# An antibody Fv against a Dabb family protein

The surface covered by the antibody lay on a Dabb family protein from Microbacteriaceae. It comprised a helical stretch bearing charged and hydrophobic side chains, an adjoining loop and several neighboring strand residues. Every structure and every effect on binding described here was computed, not measured.

Target sequence: MIRHCSLWKFTDNAPAGLMEELTDAFYAAAGEIPSVRACHVGENMGYLPTNHDFALTIDFDDLDGYREYVAHDRHMELFKSYLEPYLESRAAVQFELRAD

Starting Fv: VH: EVQLVESGGGLVQPGGSLRLSCAASGFTISDYWMHWVRQAPGKGLEWIGEIYSPGNEINVHEKFKDRFTISVDKAKNSAYLQMNSLRAEDTAVYYCTRMWEPDEFNLDRPVWGQGTLVTVSS VL: DIQLTQSPSSLSASVGDRVTITCRASESIYEYSMNWLQWYQQKPGKAPKLLIYAAKWLESGVPSRFSGSGSGTDFTLTISSLQPEDFATYYCQQSYSGYTFGQGTKLEIK

The predicted pose of the binder on its target:
């Protein structure tokens, strides 16, 4: 089991409501991408001044599952609609989950 | 500004050797797969090979692998194509490029240099 | 090696025409929900310019009259209404297993 984590900062010209639209769109897309085992997205709660704006975690069985997610039409549509126009910066990591 | 500049082309005799350079600016060359592509006059594009320097991962097409080698100098932020045993059919414009690759954000756009001409003639 | 065969090798067309160019791969280049095929435009004396990636996705800044379609082994680049700046040579390129280019299609003014 692999967990992909991604943190985003958006440009100042990002439209109002972007975070709500992106949240809804990601959960809908996750339901259509077969390799996604779990998905959680959320807007920064503002507890620290250096926080990013939005976060995503997605679980896959293996690296092939991550590759399918990246290539999937539903992911590409999200990228073109919400990230390409408004993403200022990102940070990401993939790591292996320990078995219980 | 993201840019690639090839240099080191010129006239060389058959059997000779030449080293081409590809200087990157606006990005760190060792973060990406870098490619070499050539084009003979009036002909199509031909892929030569690629390098991902952090893992020392180098793939050169079978056609060239006994004569051409690819390397990166991280300190100079440059890639190199070493060409040996050159033949008349190696006459071409040589490009270095960072090609499109899928990733979650697809933010790193492809970049091509202007090319450098190599002429192999006796 | 995966061979890419473009058709036609050249064609003449007029401004405003609809143009289609095909690319056939010697084996399927579909994996991970993606067709590993790109389309490039090249003008004389210039480096190639990416038009379409993953068979159908338009590169930023490329006019919407360009579109890509196809899957597996058979791919098409379409220019819906040809403009003067579209006269160029077009290449398909696969990145599924190594890298190869099609032989090119030269699009000329009629």
């Amino acid at each position: 089991m692999i967990r992909h984590c991604s943190l985003w900062k958006f440009t100042d010209n990002a439209p109002a409501g972007l975070m709500e639209e992106l949240t809804d769109a990601f959960y809908a897309a996750a339901g259509e991408i077969p390799s996604v085992r779990a998905c959680h997205v959320g807007e920064n709660m503002g507890y620290l001044p250096t926080n990013h704006d939005f976060a995503l975690t997605i679980d896959f069985d293996d690296l092939d599952g991550y590759r399918e997610y990246v290539a999937h039409d539903r992911h590409m549509e999200l990228f073109k609609s919400y990230l390409e126009p408004y993403l200022e910066s990102r940070a990401a990591v993939q790591f292996e989950l320990r078995a219980d | 500004e993201v840019q690639l500049v090839e240099s080191g082309g010129g006239l060389v005799q058959p059997g000779g050797s030449l080293r081409l350079s590809c200087a990157a600016s606006g990005f760190t060359i060792s973060d990406y797969w870098m490619h070499w592509v050539r084009q003979a006059p009036g002909k199509g594009l031909e892929w030569i090979g690629e390098i991902y320097s952090p893992g020392n991962e180098i793939n050169v097409h079978e056609k060239f692998k006994d004569r051409f080698t690819i390397s990166v100098d991280k300190a100079k932020n440059s890639a190199y194509l070493q060409m040996n045993s050159l033949r008349a059919e190696d006459t071409a414009v040589y490009y270095c490029t960072r090609m499109w690759e899928p990733d979650e954000f697809n933010l790193d756009r492809p970049v091509w240099g202007q090319g450098t001409l190599v002429t192999v003639s006796s | 090696d995966i061979q890419l065969t473009q058709s036609p090798s050249s064609l003449s067309a007029s401004v405003g025409d609809r143009v289609t160019i095909t690319c056939r791969a010697s084996e399927s280049i579909y994996e991970y929900s993606m067709n590993w095929l790109q389309w490039y435009q090249q003008k004389p004396g210039k480096a190639p310019k990416l038009l379409i990636y993953a068979a159908k996705w338009l590169e930023s800044g490329v006019p919407s009259r360009f579109s890509g379609s196809g899957s597996g082994t058979d791919f098409t680049l379409t220019i819906s209404s040809l403009q003067p700046e579209d006269f160029a040579t077009y290449y398909c390129q696969q990145s599924y297993s190594g890298y190869t280019f099609g032989q090119g299609t030269k699009l000329e003014i009629k």

Numbering is sequential along each chain. Antibody residues are labeled heavy or light, and all others belong to the target. Each mutant was built from and compared with the reference, the best design up to that point.

## Light S33N

Light S33, in CDR-L1, only grazed A71. With asparagine there, predicted affinity was essentially unchanged. The new side chain brushed A71, H72 and D73, apparently too lightly to matter.

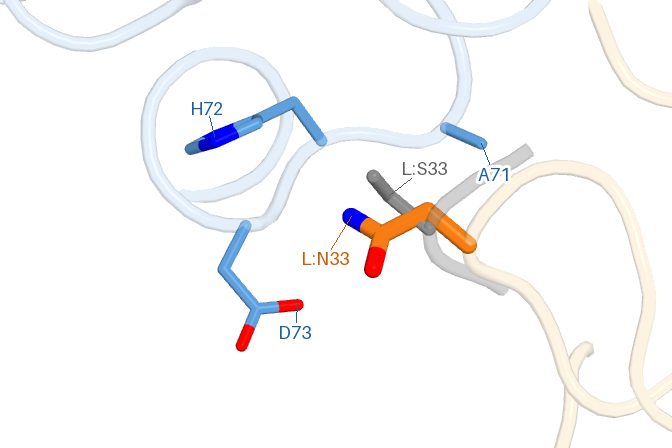
Light S33N beside A71, H72 and D73, with the old side chain in gray, the new one in orange and target residues in blue. Here and below, any dashes link polar atoms that lie close in one sampled model; the text follows the consensus of the predictions, so the two can differ.

## Light K56Y

Light K56, in CDR-L2, formed a salt bridge with the helical residue D73. The tyrosine mutant was predicted to bind more weakly. It could not be placed reliably on the target, perhaps because a neutral ring cannot replace the charge pair.

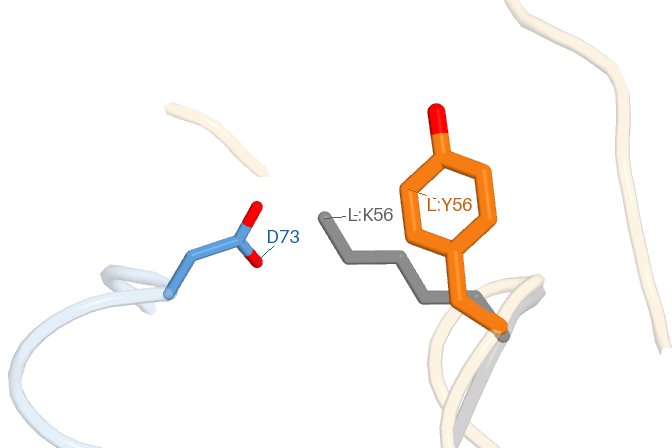
Light K56Y and target D73.

## Light Y32Q

Light Y32, in CDR-L1, hydrogen-bonded to D64 and lay against D64 and R67. The predicted effect of glutamine was neutral. It kept the hydrogen bond and the R67 contact, suggesting that the ring was dispensable. Elsewhere, heavy R109 lost its salt bridge with E84.

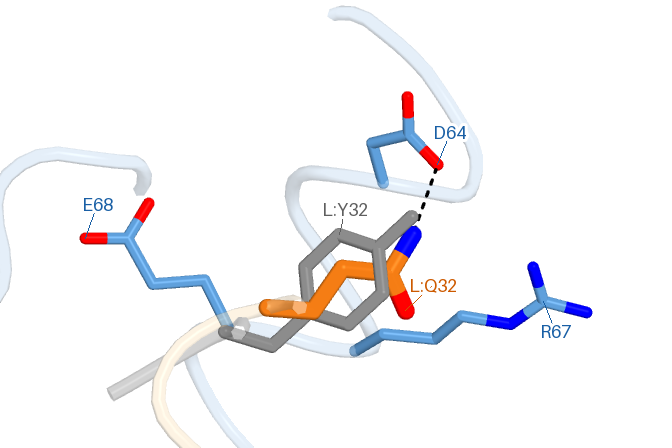
Light Y32Q with D64, R67 and E68.

## Heavy E104D

Heavy E104, in CDR-H3, hydrogen-bonded to H4 and Y69 and rested against both, as well as H75. Shortening it to aspartate made the modelled interaction stronger, and this mutant became the reference.

Aspartate kept both hydrogen bonds, added one to H75 and made a backbone hydrogen bond to R90. Heavy D103 gained a hydrogen bond to Y66, while heavy F105 left R90 and reached F26 and H75. The shorter side chain probably let the loop sit more snugly between the strands and helices.

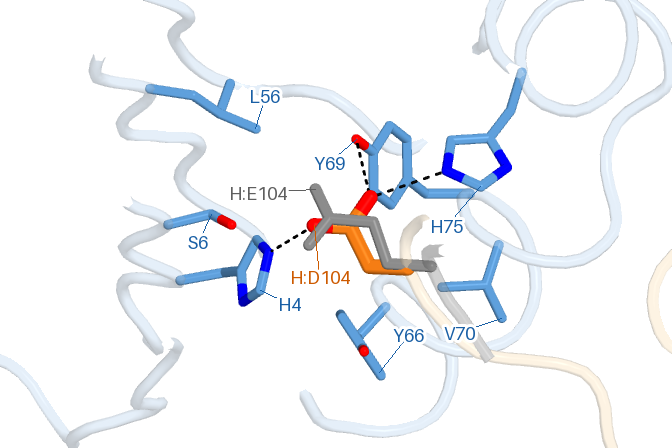
Heavy E104D among H4, Y66, Y69, V70 and H75.

## Heavy R109V, light M34L and light K56N

Heavy R109 now only skimmed F79, light M34 rested on A71, and light K56 paired with D73. Replacing them with valine, leucine and asparagine had a strongly negative predicted effect. No dependable binding geometry emerged. Losing the D73 salt bridge may have contributed, but the individual effects could not be separated.

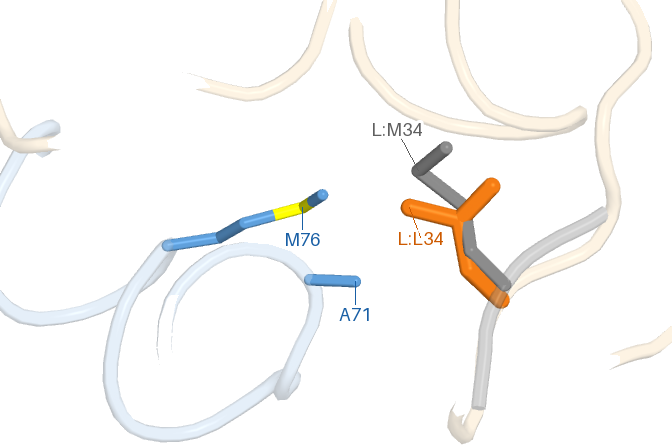
Light M34L with A71 and M76.

## Heavy L107M

Heavy L107, in CDR-H3, nestled against F79 and L87. Methionine was computed to be unfavorable. It retained both partners and also reached E84, so the contacts did not explain the decline. Branched leucine may simply have fitted this hydrophobic patch better than a flexible chain.

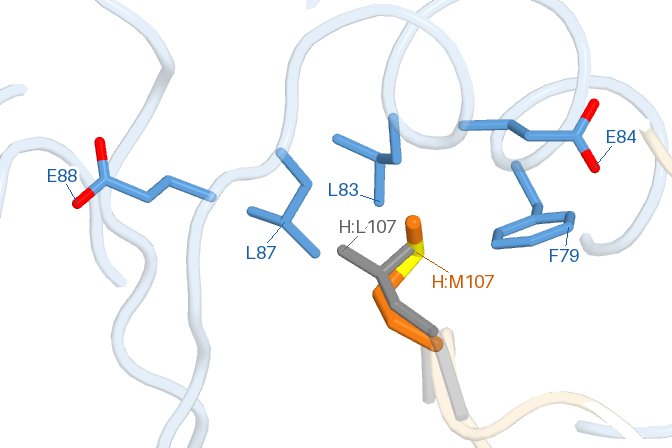
Heavy L107M near F79, E84 and L87.

## Heavy F105I, L107F and R109L

Heavy F105 occupied a largely hydrophobic pocket of W8, F26, H75, L78, F79 and L83. Heavy L107 touched F79 and L87, and heavy R109 grazed F79. With isoleucine, phenylalanine and leucine in their respective places, predicted affinity was much lower.

Heavy I105 lay outside the pocket, against R90 and A92, with a backbone hydrogen bond to R90. Heavy F107 contacted F79, L83, L87 and R90, and heavy L109 brushed E84. Heavy D103 lost its R90 salt bridge, and heavy D104 its hydrogen bonds to Y69 and H75. Together, the substitutions seem to have displaced the loop from its polar partners.

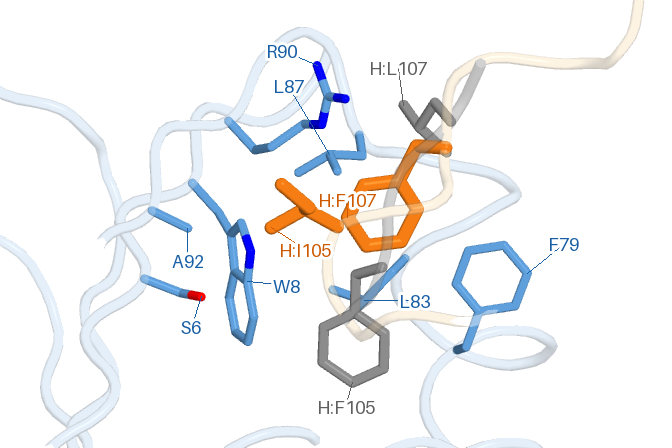
Heavy F105I and L107F with W8, F79, L83, L87, R90 and A92.

## Light M34I

Light M34, in CDR-L1, covered the small helical residue A71. The modelled interaction got weaker with isoleucine. The A71 contact survived, but light W57 lost its packing against K80. Branching close to the backbone may have shifted how the light chain sat on the helices.

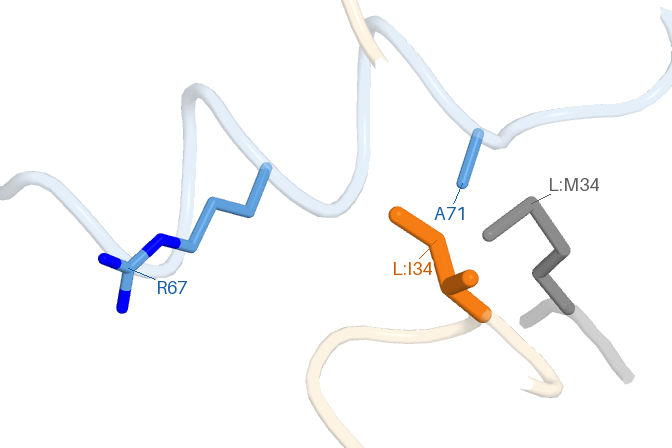
Light M34I with R67 and A71.

## Light S33T

Light S33, still in marginal contact with A71, was changed to threonine. Predicted affinity stayed about level. Threonine skimmed E68, A71 and H72 and, like asparagine, seemed too short to engage them firmly.

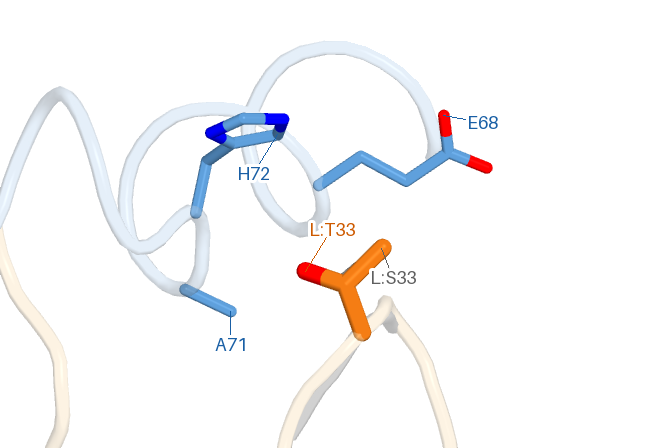
Light S33T near E68, A71 and H72.

## Heavy D104I

Heavy D104 hydrogen-bonded to H4, Y69 and H75, and through its backbone to R90. The predicted effect of isoleucine was negative. It kept the backbone bond and packed among H4, F60, Y66, Y69 and V70, while heavy F105 gained contact with target L56. This extra packing apparently did not compensate for the lost side-chain hydrogen bonds.

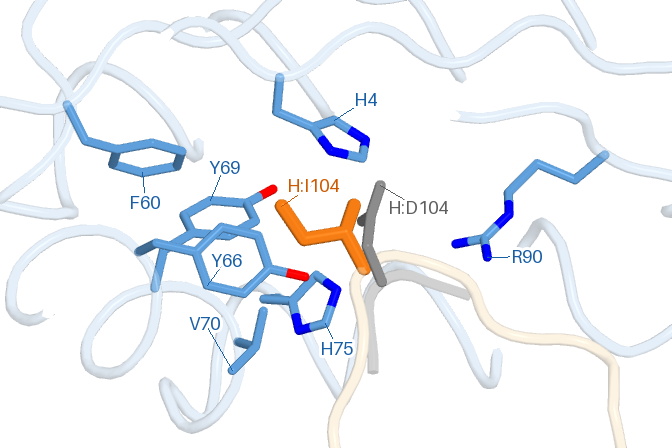
Heavy D104I among H4, F60, Y66, Y69, V70, H75 and R90.

## Heavy D103L

Heavy D103 made a salt bridge with the strand residue R90 and a hydrogen bond to Y66. With leucine there, the Fv was predicted to bind more weakly. Leucine merely brushed V70 and R90, so the likely cost was the removal of polar interactions with nothing to replace them.

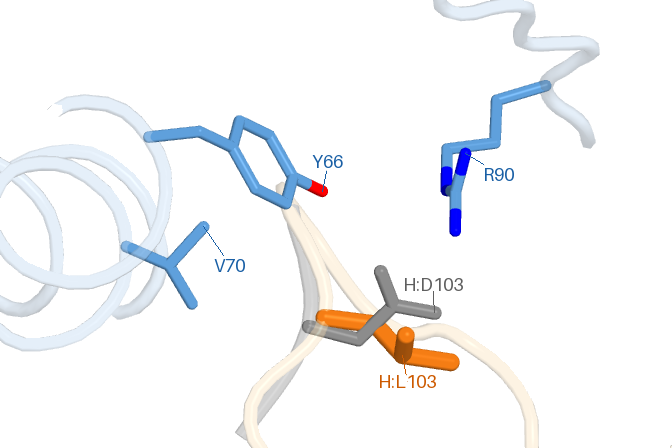
Heavy D103L with Y66, V70 and R90.

## Heavy R109M

Heavy R109, in CDR-H3, had only its faint contact with F79. Substituting methionine lowered predicted affinity. The new residue had no persistent target partner. So small a change in contacts did not explain the result, although arginine may have supported the loop's shape or complemented nearby acidic groups.

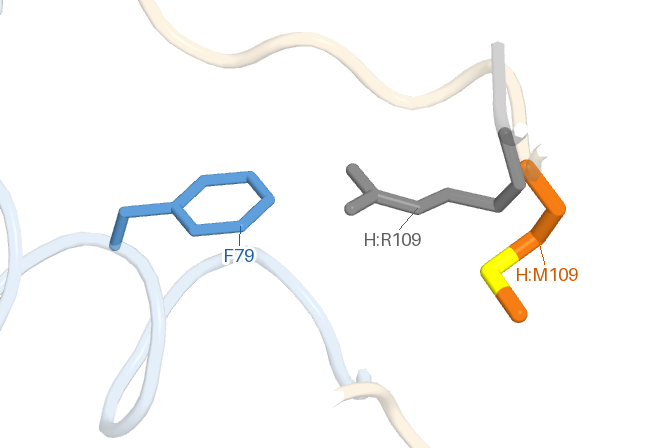
Heavy R109M and target F79.

## Heavy N106Y, heavy R109N and light K56M

Heavy N106 grazed F79 and R90, heavy R109 grazed F79, and light K56 bridged to D73. Introducing tyrosine, asparagine and methionine together was computed to be highly unfavorable. The position of the Fv on the target became uncertain. Two positive charges had gone, both from sites already sensitive to single substitutions, so the tyrosine could not be judged separately.

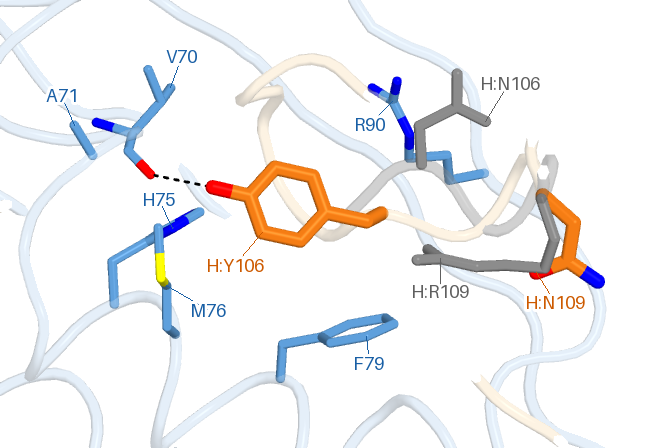
Heavy N106Y and R109N with V70, A71, H75, M76, F79 and R90.

## Light S33Y

Light S33, at the edge of A71, was next replaced by tyrosine. The mutant was predicted to bind more tightly and became the reference.

The ring lay against D64, R67 and E68, and the residue hydrogen-bonded to D64, taking over that partner from light Y32. Light S60 gained contact with E84, while light W57 lost K80. Tyrosine probably supplied the reach and surface area that serine, asparagine and threonine lacked.

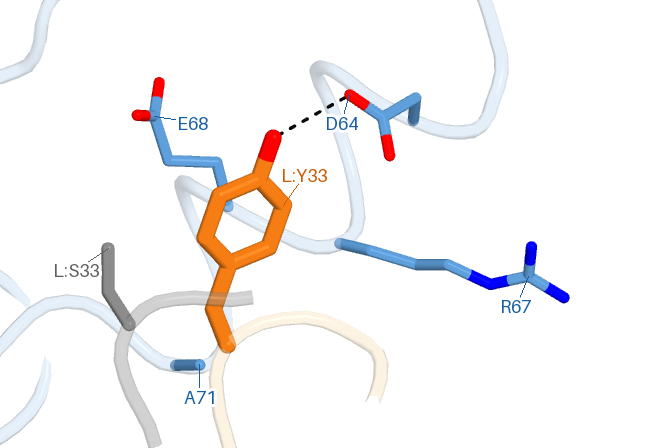
Light S33Y with D64, R67, E68 and A71.

## Light K56D

Light K56 still formed its salt bridge with D73. Reversing the charge with aspartate made the modelled interaction weaker. Light D56 found no lasting partner, light S60 lost E84, and light W57 regained K80. An attraction to D73 had presumably given way to repulsion.

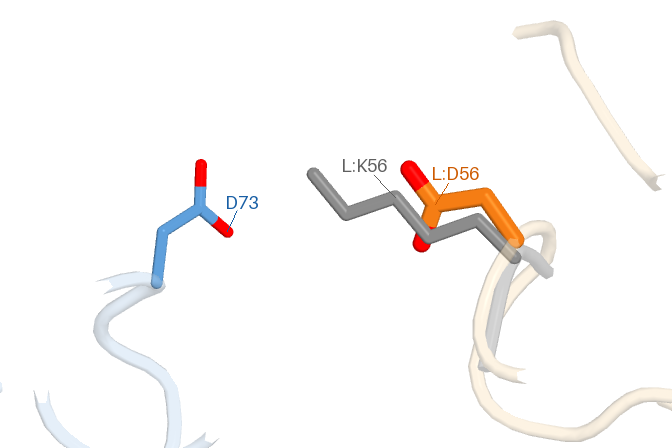
Light K56D and target D73.

## Heavy D103I, heavy F105D and light Y32D

Heavy D103 engaged Y66 and R90, heavy F105 filled the pocket around W8 and F79, and light Y32 leaned on R67. The first became isoleucine and the other two aspartate. The predicted effect was positive, and all three substitutions were kept.

Light D32 added a salt bridge with R67. Heavy D105 hydrogen-bonded to H75 and still touched F79 and L83, whereas heavy I103 only skimmed R90. Heavy D104 left Y69, settled against V70 and took over the Y66 hydrogen bond and the R90 salt bridge, while keeping its hydrogen bond to H4. That handover may explain why losing heavy D103 was tolerated here but not in heavy D103L. No substitution could be credited alone.

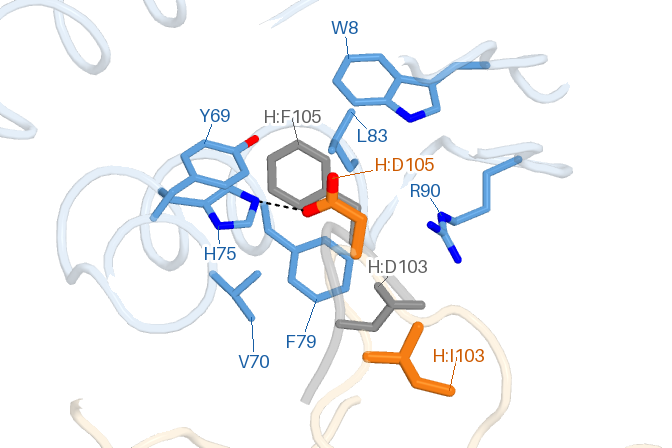
Heavy F105D and D103I with W8, Y69, V70, H75, F79, L83 and R90.

## The final design

The best design overall carried heavy D103I, E104D and F105D with light Y32D and S33Y. Its predicted affinity was much higher than that of the starting Fv, and its interface was modelled with confidence.

Final Fv: VH: EVQLVESGGGLVQPGGSLRLSCAASGFTISDYWMHWVRQAPGKGLEWIGEIYSPGNEINVHEKFKDRFTISVDKAKNSAYLQMNSLRAEDTAVYYCTRMWEPIDDNLDRPVWGQGTLVTVSS VL: DIQLTQSPSSLSASVGDRVTITCRASESIYEDYMNWLQWYQQKPGKAPKLLIYAAKWLESGVPSRFSGSGSGTDFTLTISSLQPEDFATYYCQQSYSGYTFGQGTKLEIK

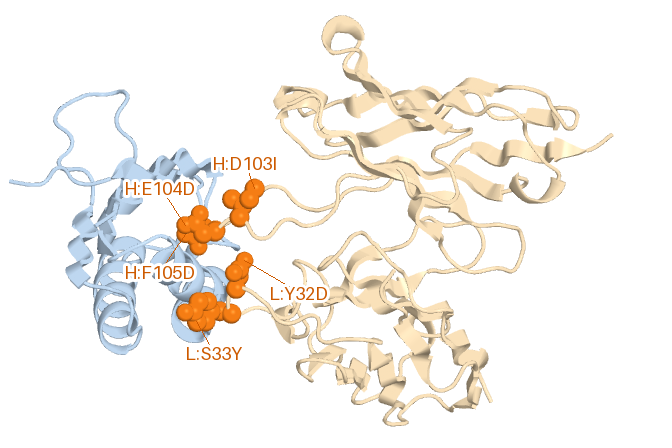
The final complex, with the target in pale blue, the Fv in pale orange and side chains that differ from the start as orange spheres.

## What the target asked of a binder

In CDR-H3, the predictions favored a short acidic side chain at heavy 104, facing H4 and its polar neighbors, and a carboxylate within reach of R90. Leucine was preferred to methionine at heavy 107, beside L87, and arginine to methionine at heavy 109. Aspartate at heavy 105, bonded to H75, was supported only in combination.

Along the helices, they favored tyrosine at light 33 for D64, R67 and E68, methionine at light 34 over A71, and lysine at light 56 opposite D73. Aspartate at light 32 complemented R67, again only as part of a combination. Light Y53 and W57 covered M76, and the backbone of light L58 hydrogen-bonded to K80, although these positions were never varied.

The predictions argued against removing the positive charge opposite D73, leaving R90 without an acidic partner, or trading the hydrogen bonds of heavy 104 for hydrophobic packing.